# A nanobody against the divalent-cation tolerance protein CutA

A glutamate, flanked by a tyrosine and a cysteine in a surface loop, marked the site addressed by a 125-residue nanobody on the bacterial divalent-cation tolerance protein CutA. All structures and binding outcomes described here came from computational prediction, and none was measured.

Target sequence: MTPVIVLVTASSLDEARAIAQGVLEAKLAACANIVPGLESHYWWQGKLETAAEFLLLIKSSREQFDALSILVKQLHSYECPEIVALAPEAVEASYLKWWRDEVTSGS

Starting nanobody: DVQLVESGGGLVNPGGSLRLSCAASGRTISDLSVGWFRQAPGKEREFVVAIKRDGTIKDAVSLEGRFTISRDNAKNTVYLQINSLRPEDTAVYYCASSDAYGHFRVDVAEHFDYWGQGTLVTVSS

Backbone model:
């Protein structure tokens, strides 16, 4: 099991909560953090837009990323949601053991 | 550029079922995200269900899975199957579409570019 932190942005707190609960119930994540206060700047239909969003930090695995992505897309209102995996340089050993146990115990 | 025509509305008894159709022209339906919205008298337009261009379905949790969307590419048509109809389901039902990507939200009416005229569903008591 190779740990990854998956970044997902959501349009509302309710949506972020639904995604967090869904991925945890599916055993595709050990933990999901929700960070409010995200201000996003992007081009949409030729205009520079801004939006208030929520950032999810999902502790998952490289092996489960495809299944996680499918579930996140099903829960998400965005046509094309941001789903980006980052590999941690290091994880403290006791935390890594817990992380692996929570992710690999699900089906 | 896209024309959407809803049909299939009518009067139904509580507990009944109804299938609404949204026929598209001007564009291939599989190149679009298509959503169903409804508006009851005196209320704001409400999201029901949508199918994204990749086939992923997003539905409104409050509707308890009674609303099912499907897509028939051969007929260039999207369907809304409504089961276990209740009086509170009485509304004008609209289909909407967009080819936008990114932060386009399939559950926000204002994000859709093309709209049908609506079809009335009345659930008697």
């Amino acid at each position: 099991m190779t740990p990854v932190i998956v970044l997902v942005t959501a349009s509302s707190l309710d949506e972020a909560r639904a995604i967090a609960q869904g991925v945890l119930e599916a055993k595709l994540a050990a933990c999901a953090n929700i960070v409010p206060g995200l201000e996003s700047h992007y081009w949409w239909q030729g205009k520079l837009e801004t939006a208030a969003e929520f950032l999810l930090l999902i502790k998952s695995s490289r092996e489960q990323f495809d299944a996680l992505s499918i579930l996140v897309k099903q829960l998400h209102s965005y046509e094309c949601p941001e789903i980006v995996a980052l590999a941690p340089e290091a994880v403290e050993a006791s935390y890594l053991k817990w992380w692996r146990d929570e992710v690999t115990s699900g089906s | 550029d896209v024309q959407l025509v809803e049909s299939g509305g009518g009067l139904v008894n509580p507990g009944g079922s109804l299938r609404l159709s949204c026929a598209a022209s001007g564009r291939t339906i599989s190149d679009l995200s298509v959503g169903w919205f409804r508006q009851a008298p005196g209320k704001e337009r409400e999201f029901v269900v949508a199918i994204k261009r990749d086939g992923t379905i997003k539905d409104a949790v409050s509707l308890e899975g009674r609303f099912t969307i499907s897509r028939d590419n051969a007929k260039n048509t999207v369907y809304l199957q409504i089961n276990s109809l209740r009086p509170e389901d009485t509304a004008v039902y609209y289909c909407a579409s967009s080819d936008a990507y990114g932060h386009f939200r399939v559950d926000v009416a204002e994000h859709f570019d093309y709209w049908g005229q609506g079809t009335l569903v009345t659930v008697s008591s």

Residues were numbered sequentially along each chain, without an antibody numbering scheme. In the starting model, all three of the binder's complementarity-determining regions (CDRs) met that glutamate, Glu79. CDR2 lay along the target from Lys73 onward, while CDR3 followed the Ser77 to Cys80 loop and reached the target strands bearing Tyr42, Trp44 and Glu53. Each mutant was made from the best binder so far, called the current lead.

1. His103Asn altered a CDR3 histidine that lay against target Tyr42 and Tyr78 and hydrogen bonded to Glu53. The mutant was predicted to bind about as well as the starting design, which remained the current lead. Asparagine kept both tyrosine contacts but lost the hydrogen bond, suggesting that neither that bond nor the imidazole ring was essential.

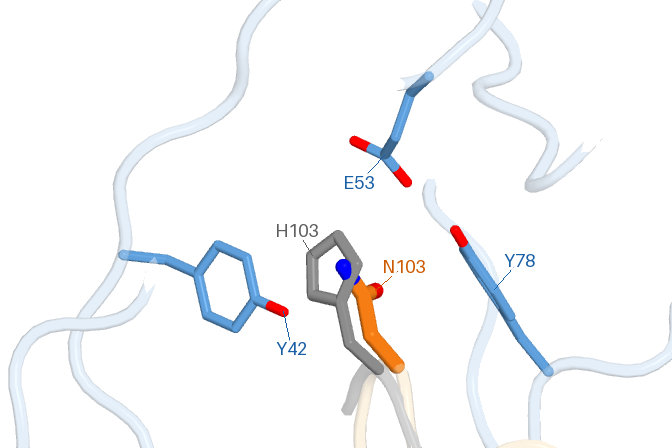
His103Asn, with the old side chain in gray, the new one in orange, and target Tyr42, Glu53 and Tyr78 in blue. Only one of the repeated predictions is pictured each time, with dashes for its possible hydrogen bonds; the text counts only contacts that most of the models share.

2. Tyr101Phe removed the hydroxyl from a CDR3 ring resting on target Glu79. Relative to the current lead, predicted affinity was neither clearly raised nor lowered, and the mutation was set aside. Phenylalanine still met Glu79 and also touched target Cys80, so the hydroxyl appeared to contribute little.

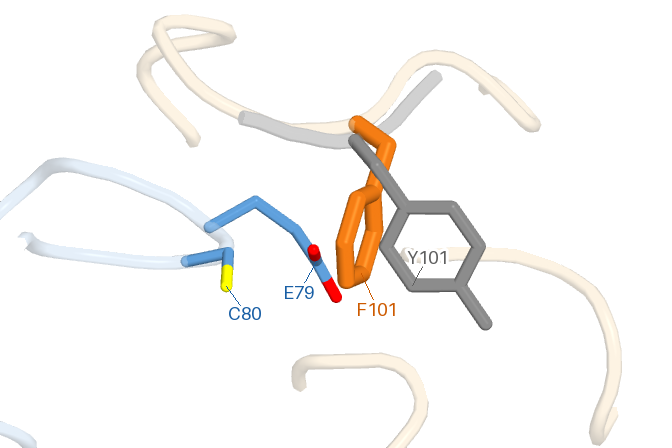
Tyr101Phe with target Glu79 and Cys80.

3. Tyr101Arg replaced the same ring on target Glu79 with a flexible cation. It was expected to raise affinity, and the mutant became the current lead. The arginine only grazed target Trp44 and Glu79, but the backbone of binder Gly102 gained hydrogen bonds to Glu79, and binder Arg105 settled against target Ser77. Positive charge may have suited this acidic surface, and losing the ring, which phenylalanine had preserved, may have let CDR3 sit closer.

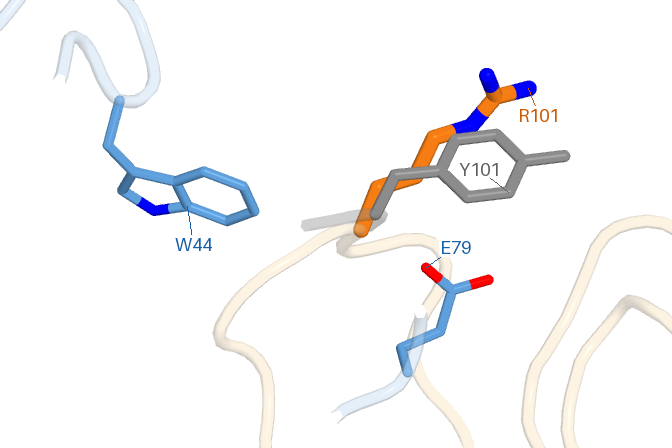
Tyr101Arg with target Trp44 and Glu79.

4. Lys58Tyr + Ala100Ile + His103Asn spanned two binder loops. In CDR2, Lys58 had bonded to the backbone of target Leu75 and touched His76 and Ser77. In CDR3, Ala100 had brushed target Trp44 and Glu79, while His103 met Tyr42, Tyr78 and Glu53. The mutant was predicted to bind much as the current lead did and was not kept. Tyr58 covered target Leu75 through Ser77, Ile100 reached Trp44 and Gln45, and Asn103 again lacked the Glu53 bond. Added packing may have balanced the lost hydrogen bonds.

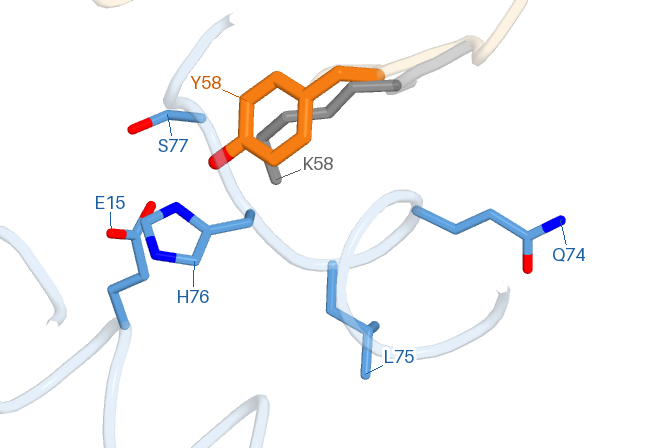
Lys58Tyr with target Glu15 and Gln74 through Ser77.

5. Lys52Ser + Ile57Tyr + Gly102Ala + Arg105Leu also changed CDR2 and CDR3. Lys52 had bonded to the backbone of target Lys73, His76 and Tyr78, and Ile57 had skimmed Gln74. Gly102 had bonded to target Glu79 and Cys80, and Arg105 to Ser77. Predicted affinity was greatly lowered, and the mutant was dropped. It could not be placed reliably on the target. Losing the lysine ammonium group, which can donate to several carbonyls at once, was a plausible cause, though the other mutations could have shared the blame.

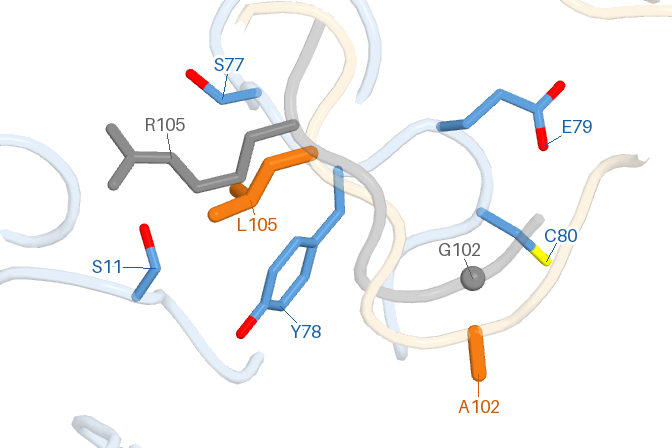
Arg105Leu and Gly102Ala with target Ser11 and Ser77 through Cys80.

6. Lys58Arg + Ala100Ser + Arg101Tyr + His103Pro changed the lysine bonded to target Leu75, the two residues grazing target Trp44 and Glu79, and the histidine against target Tyr42 and Tyr78. The set was expected to lower affinity sharply and was discarded. No dependable binding geometry emerged. Proline may have distorted CDR3 between residues that paired with the target backbone, but the set also reversed the favorable Tyr101Arg mutation.

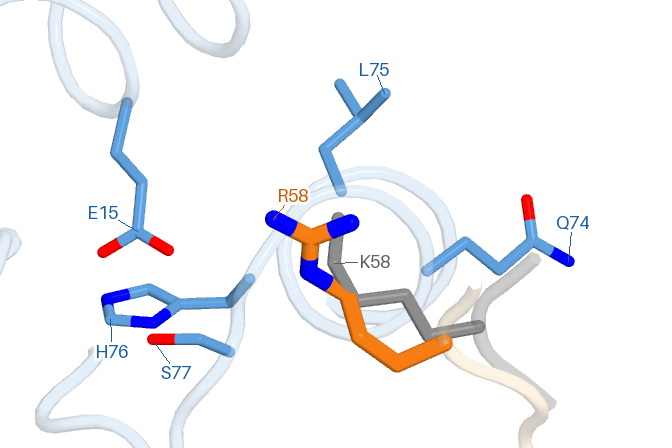
Lys58Arg with target Glu15 and Gln74 through Ser77.

7. Gly102Arg added a long side chain where the CDR3 backbone had bonded to target Glu79 and Cys80. The mutant was predicted to bind less avidly than the current lead and was not kept. Arginine formed salt bridges with target Glu53 and Glu82, and binder Ser33 and Arg53 gained bonds to Glu79, but the glycine's backbone bonds disappeared. In this setting, the new ion pairs apparently did not repay the cost of accommodating the side chain.

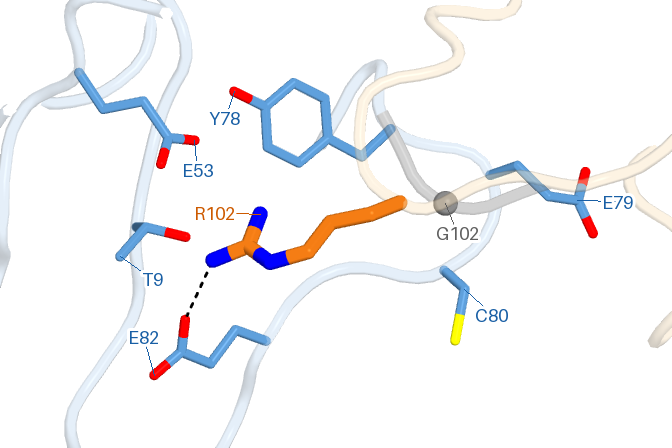
Gly102Arg with target Glu53, Glu79, Cys80 and Glu82.

8. Arg101Ile + Phe104Ser + Arg105Tyr lay wholly in CDR3. Arg101 had grazed target Trp44 and Glu79, Phe104 had rested on Glu79 and paired with its backbone, and Arg105 had bonded to Ser77. Computed affinity fell far below that of the current lead, which stood. Ile101 made a backbone hydrogen bond to target Trp44, Ser104 kept only the backbone pairing, and Tyr105 bonded to target Ser11 in place of Ser77. Removing two positive charges and an aromatic contact probably outweighed the new bonds.

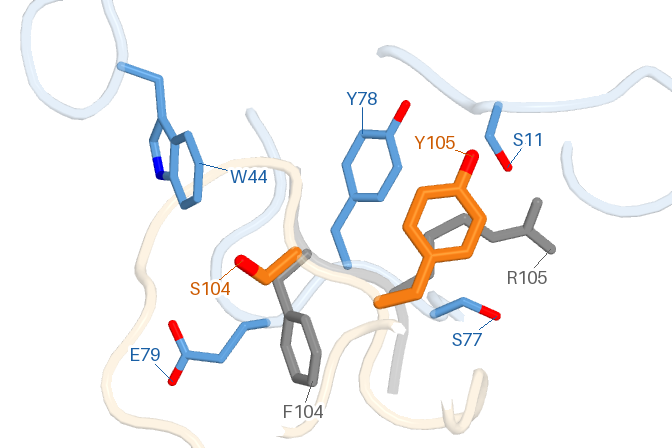
Arg105Tyr and Phe104Ser with target Ser11, Trp44 and Ser77 through Glu79.

9. Arg105His shortened the CDR3 residue that bonded to target Ser77 and lay along Ser11 and Tyr78. It was expected to lower affinity and was not retained. Histidine still touched Ser77 and Tyr78 but lost the hydrogen bond and the Ser11 contact. The position seemed to favor the reach and charge of arginine over a compact, mostly neutral ring.

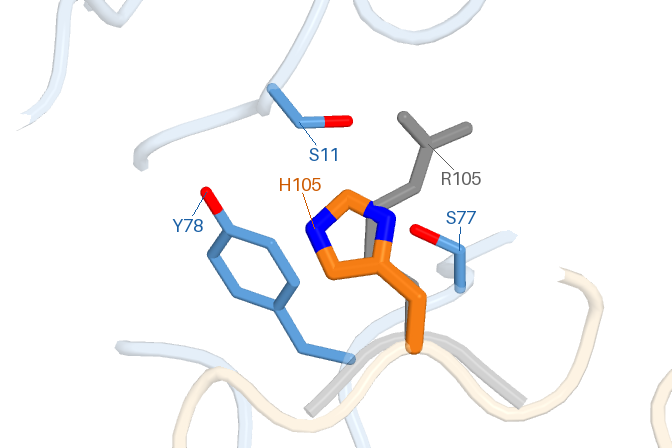
Arg105His with target Ser11, Ser77 and Tyr78.

10. Ser33Ala + Ala100Ile + Gly102Arg + His103Asn joined a CDR1 mutation to three in CDR3. Ser33 and Ala100 had lightly touched target Glu79, Gly102 had bonded to Glu79 and Cys80, and His103 to Glu53. The mutant was predicted to bind more avidly and became the current lead. Arg102 lay against target Tyr42 and bridged to Glu53 and Glu82, while Asn103 bonded to Tyr42. Ala33 stayed marginal, Ile100 met target Glu79, and binder Arg53 gained a salt bridge to it. Since Gly102Arg alone had been unfavorable, its surroundings evidently mattered. The smaller residue at 103 perhaps made room near Glu53, although no mutant isolated that pairing.

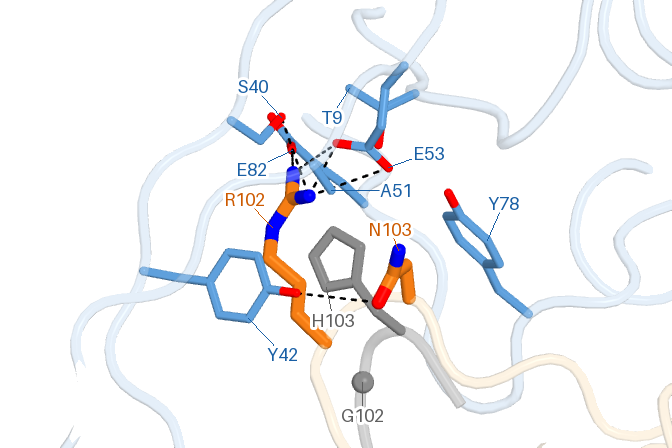
Gly102Arg and His103Asn with target Tyr42, Glu53, Tyr78 and Glu82.

11. Asp113Pro changed a residue near the end of CDR3 that had no persistent target contact. Relative to the current lead, predicted affinity was lowered, and the mutation was set aside. Proline made no steady contact either, while binder Asn103 and Phe104 gained packing against target Tyr42 and Glu79, respectively. These contacts did not explain the decline.

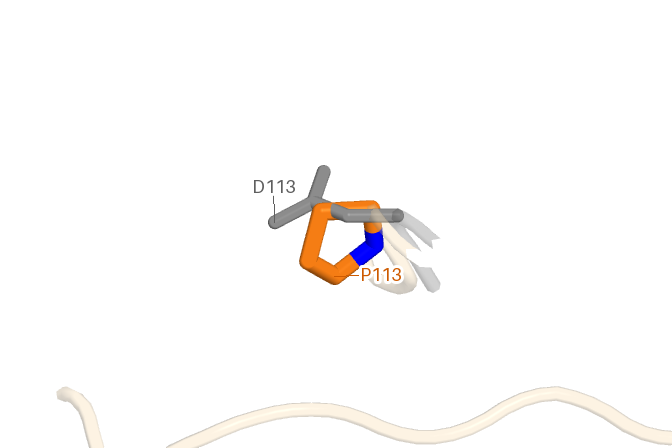
Asp113Pro, with no target residue near enough to be drawn.

12. Phe112Tyr added a hydroxyl to the neighboring CDR3 residue, which also lacked steady contact with CutA. It was expected to leave affinity essentially intact, and the current lead was unchanged. Tyrosine likewise stayed off the target, consistent with a conservative change outside the interface.

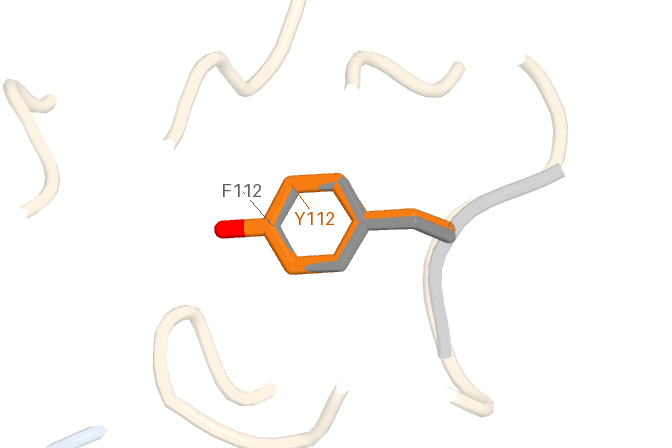
Phe112Tyr, with no target residue near enough to be drawn.

13. Arg53Tyr + Ile100Tyr + Arg105Leu + Val106Asp surrounded the target loop. Arg53 in CDR2 had formed a salt bridge with target Glu79, Ile100 and Val106 had leaned on that glutamate, and Arg105 and the Val106 backbone had bonded to target Ser77. The mutant was predicted to bind far less avidly and was dropped. Its position on the target was uncertain. Removing two cations while adding a carboxylate beside Glu79 may have turned attraction into repulsion.

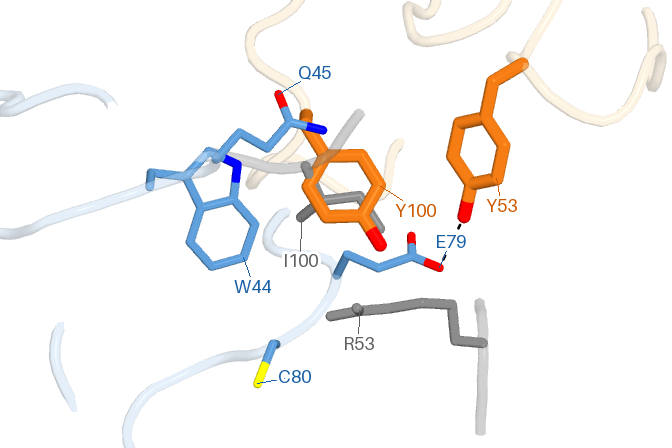
Ile100Tyr and Arg53Tyr with target Trp44, Gln45, Glu79 and Cys80.

14. Asp54Glu + Asp99Ser + Asn103Ser altered three polar residues. Asp54 in CDR2 had formed a salt bridge with target Lys73, Asp99 in CDR3 had touched target Trp44, and Asn103 had bonded to target Tyr42. Modelled affinity was lowered, and the current lead stood. Glu54 scarcely met Lys73, Ser99 lost contact, and Ser103 bonded to target Glu53 instead. The salt bridge vanished although the charge was conserved, suggesting that side-chain length mattered, but its share of the decline was unresolved.

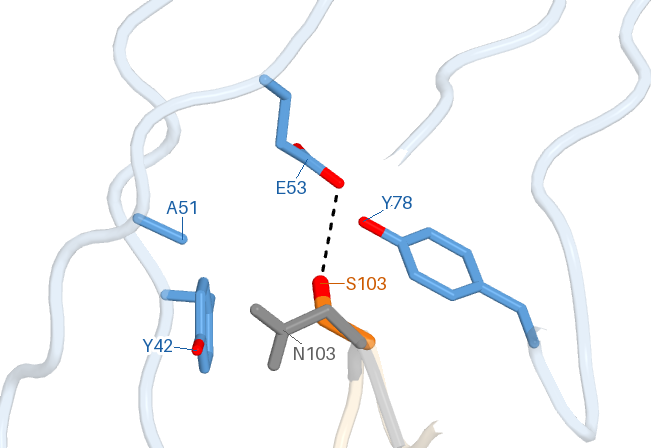
Asn103Ser with target Tyr42, Ala51, Glu53 and Tyr78.

15. Leu32Tyr + Lys58Tyr + Asp113Pro changed one residue in each CDR. Only Lys58 had steadily engaged the target, through the backbone of Leu75. The set was expected to raise affinity, and the mutant became the current lead. Tyr58 spread across target Leu75, His76 and Ser77, while Tyr32 and Pro113 made no lasting contact. Binder Ala33 and Phe104 closed on target Glu79 as Ile100 left it, and Asn103 moved its bond from target Tyr42 to Glu53. The broad ring at 58 may have helped, but no single mutation could be credited: Lys58Tyr had belonged to a neutral set, and Asp113Pro alone had been unfavorable.

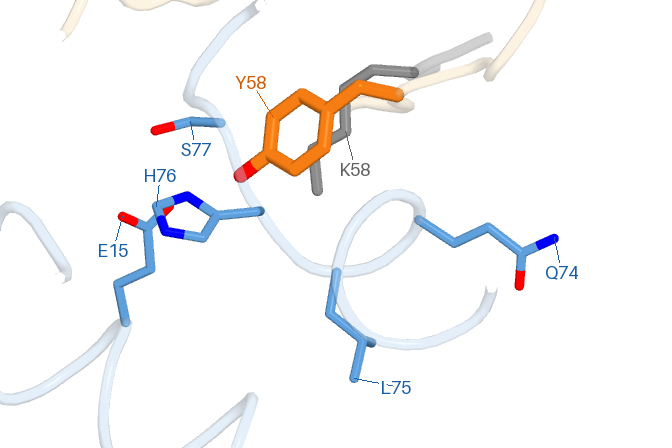
Lys58Tyr with target Glu15 and Gln74 through Ser77.

16. Arg53Tyr + Tyr58Arg + Arg102Lys replaced the arginine paired with target Glu79, the ring covering target Leu75 through Ser77, and the arginine paired with target Glu53 and Glu82. The mutant was predicted to bind much less avidly and was discarded. Lys102 preserved its predecessor's salt bridges, whereas Tyr53 merely rested on Glu79 and Cys80, and Arg58 made only glancing contacts. The loss therefore seemed more likely to arise at positions 53 and 58.

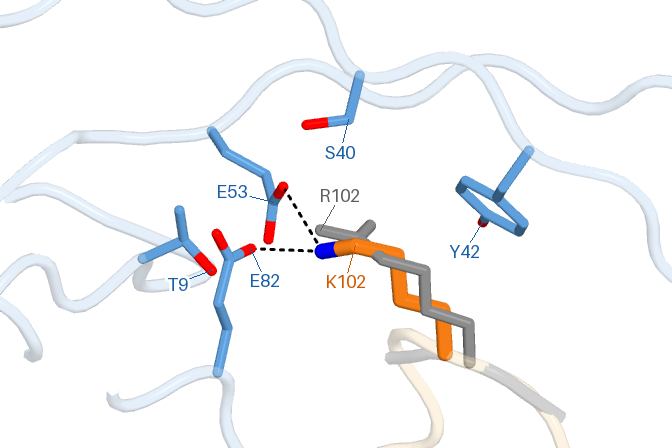
Arg102Lys with target Thr9, Ser40, Tyr42, Glu53 and Glu82.

17. Lys52Asp + Asp99Asn + Arg102Tyr changed the lysine bonded to the target backbone, the aspartate on target Trp44, and the arginine bridging target Glu53 and Glu82. Predicted affinity was steeply lowered, and the current lead stood. No trustworthy complex was obtained. Aspartate could not donate the lysine's hydrogen bonds, nor tyrosine form the arginine's ion pairs, and either deficit might have destabilized the interface.

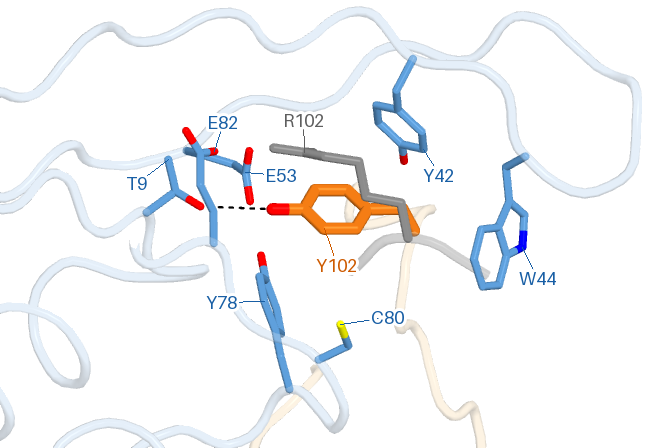
Arg102Tyr with target Tyr42, Trp44, Glu53 and Glu82.

18. Tyr58Lys + Ser98Asp + Arg101Tyr + Asn103Tyr included two returns to starting residues. Tyr58 had covered target Leu75 through Ser77, and Ser98 had lacked steady contact. Arg101 by then lay on target Trp44 and bridged to Glu49, while Asn103 bonded to target Glu53. The set was expected to lower affinity greatly and was not kept. With no reliable placement, the cause remained conjectural, but a more negative CDR3 and crowding at 103 were both candidates.

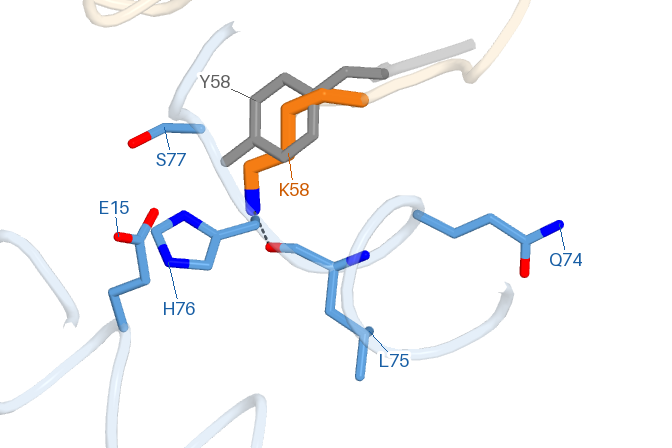
Tyr58Lys with target Glu15 and Gln74 through Ser77.

19. Tyr58Asp + Arg101Asn + Asn103Thr + Phe104Trp changed the binder's partners for target Leu75 through Ser77, Trp44 and Glu49, Glu53 and Tyr78, and Glu79, respectively. The mutant was predicted to bind far less avidly than the current lead and was dropped. Its contacts could not be assigned with confidence. The shift toward negative charge probably suited the site poorly, and the larger ring at 104 may have added strain.

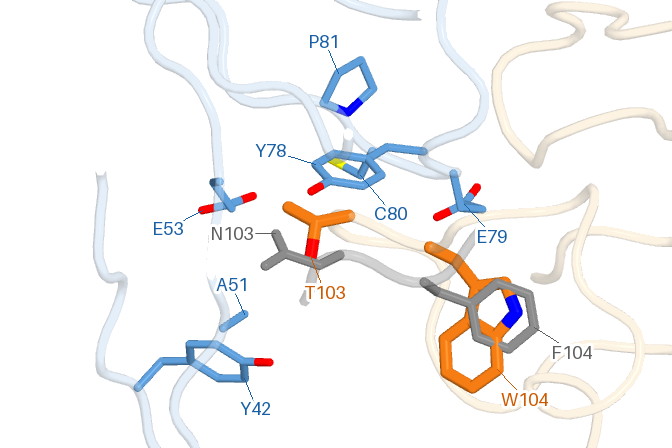
Asn103Thr and Phe104Trp, laid onto the current lead's pose, with target Tyr42, Glu53, Tyr78 and Glu79.

The best design overall was mutant 15, which was predicted to bind far better than the starting nanobody, through a confidently modelled interface. It carried Leu32Tyr + Ser33Ala + Lys58Tyr + Ala100Ile + Tyr101Arg + Gly102Arg + His103Asn + Asp113Pro.

Final sequence: DVQLVESGGGLVNPGGSLRLSCAASGRTISDYAVGWFRQAPGKEREFVVAIKRDGTIYDAVSLEGRFTISRDNAKNTVYLQINSLRPEDTAVYYCASSDIRRNFRVDVAEHFPYWGQGTLVTVSS

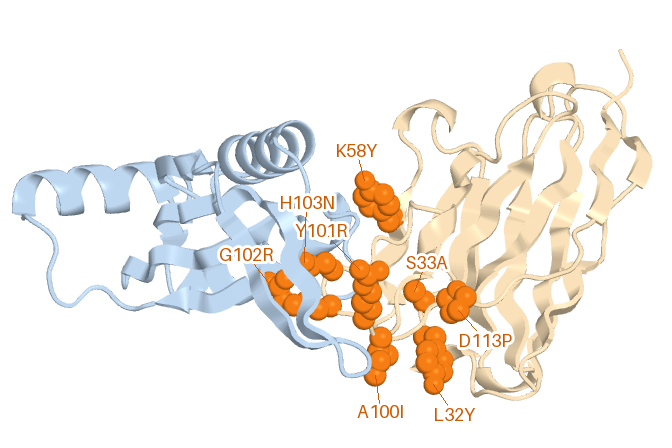
The final complex, with the target in pale blue, the binder in pale orange, and side chains that differ from the start as orange spheres.

The predictions favored a binder that met this acidic site with well-placed cations: Arg53 at target Glu79, Arg101 at target Trp44 and Glu49, and Arg102 at target Glu53 and Glu82. The last was favored only alongside other mutations, which included a compact, polar asparagine at 103. They also favored a hydrogen-bonded grip on the target from Lys73 to Glu79, supplied by binder Lys52, Arg105 and the backbones of Phe104 and Val106. A short carboxylate at binder position 54 suited target Lys73, and tyrosine at 58 covered the adjoining surface in the best combination.

The predictions disfavored giving up interface cations, something every severely weakened mutant had done at binder position 52, 53, 101, 102 or 105, although always among other mutations. Histidine at 105 was disfavored on its own, as were sets that brought new acidic residues to the binding loops or put proline or tyrosine at 103.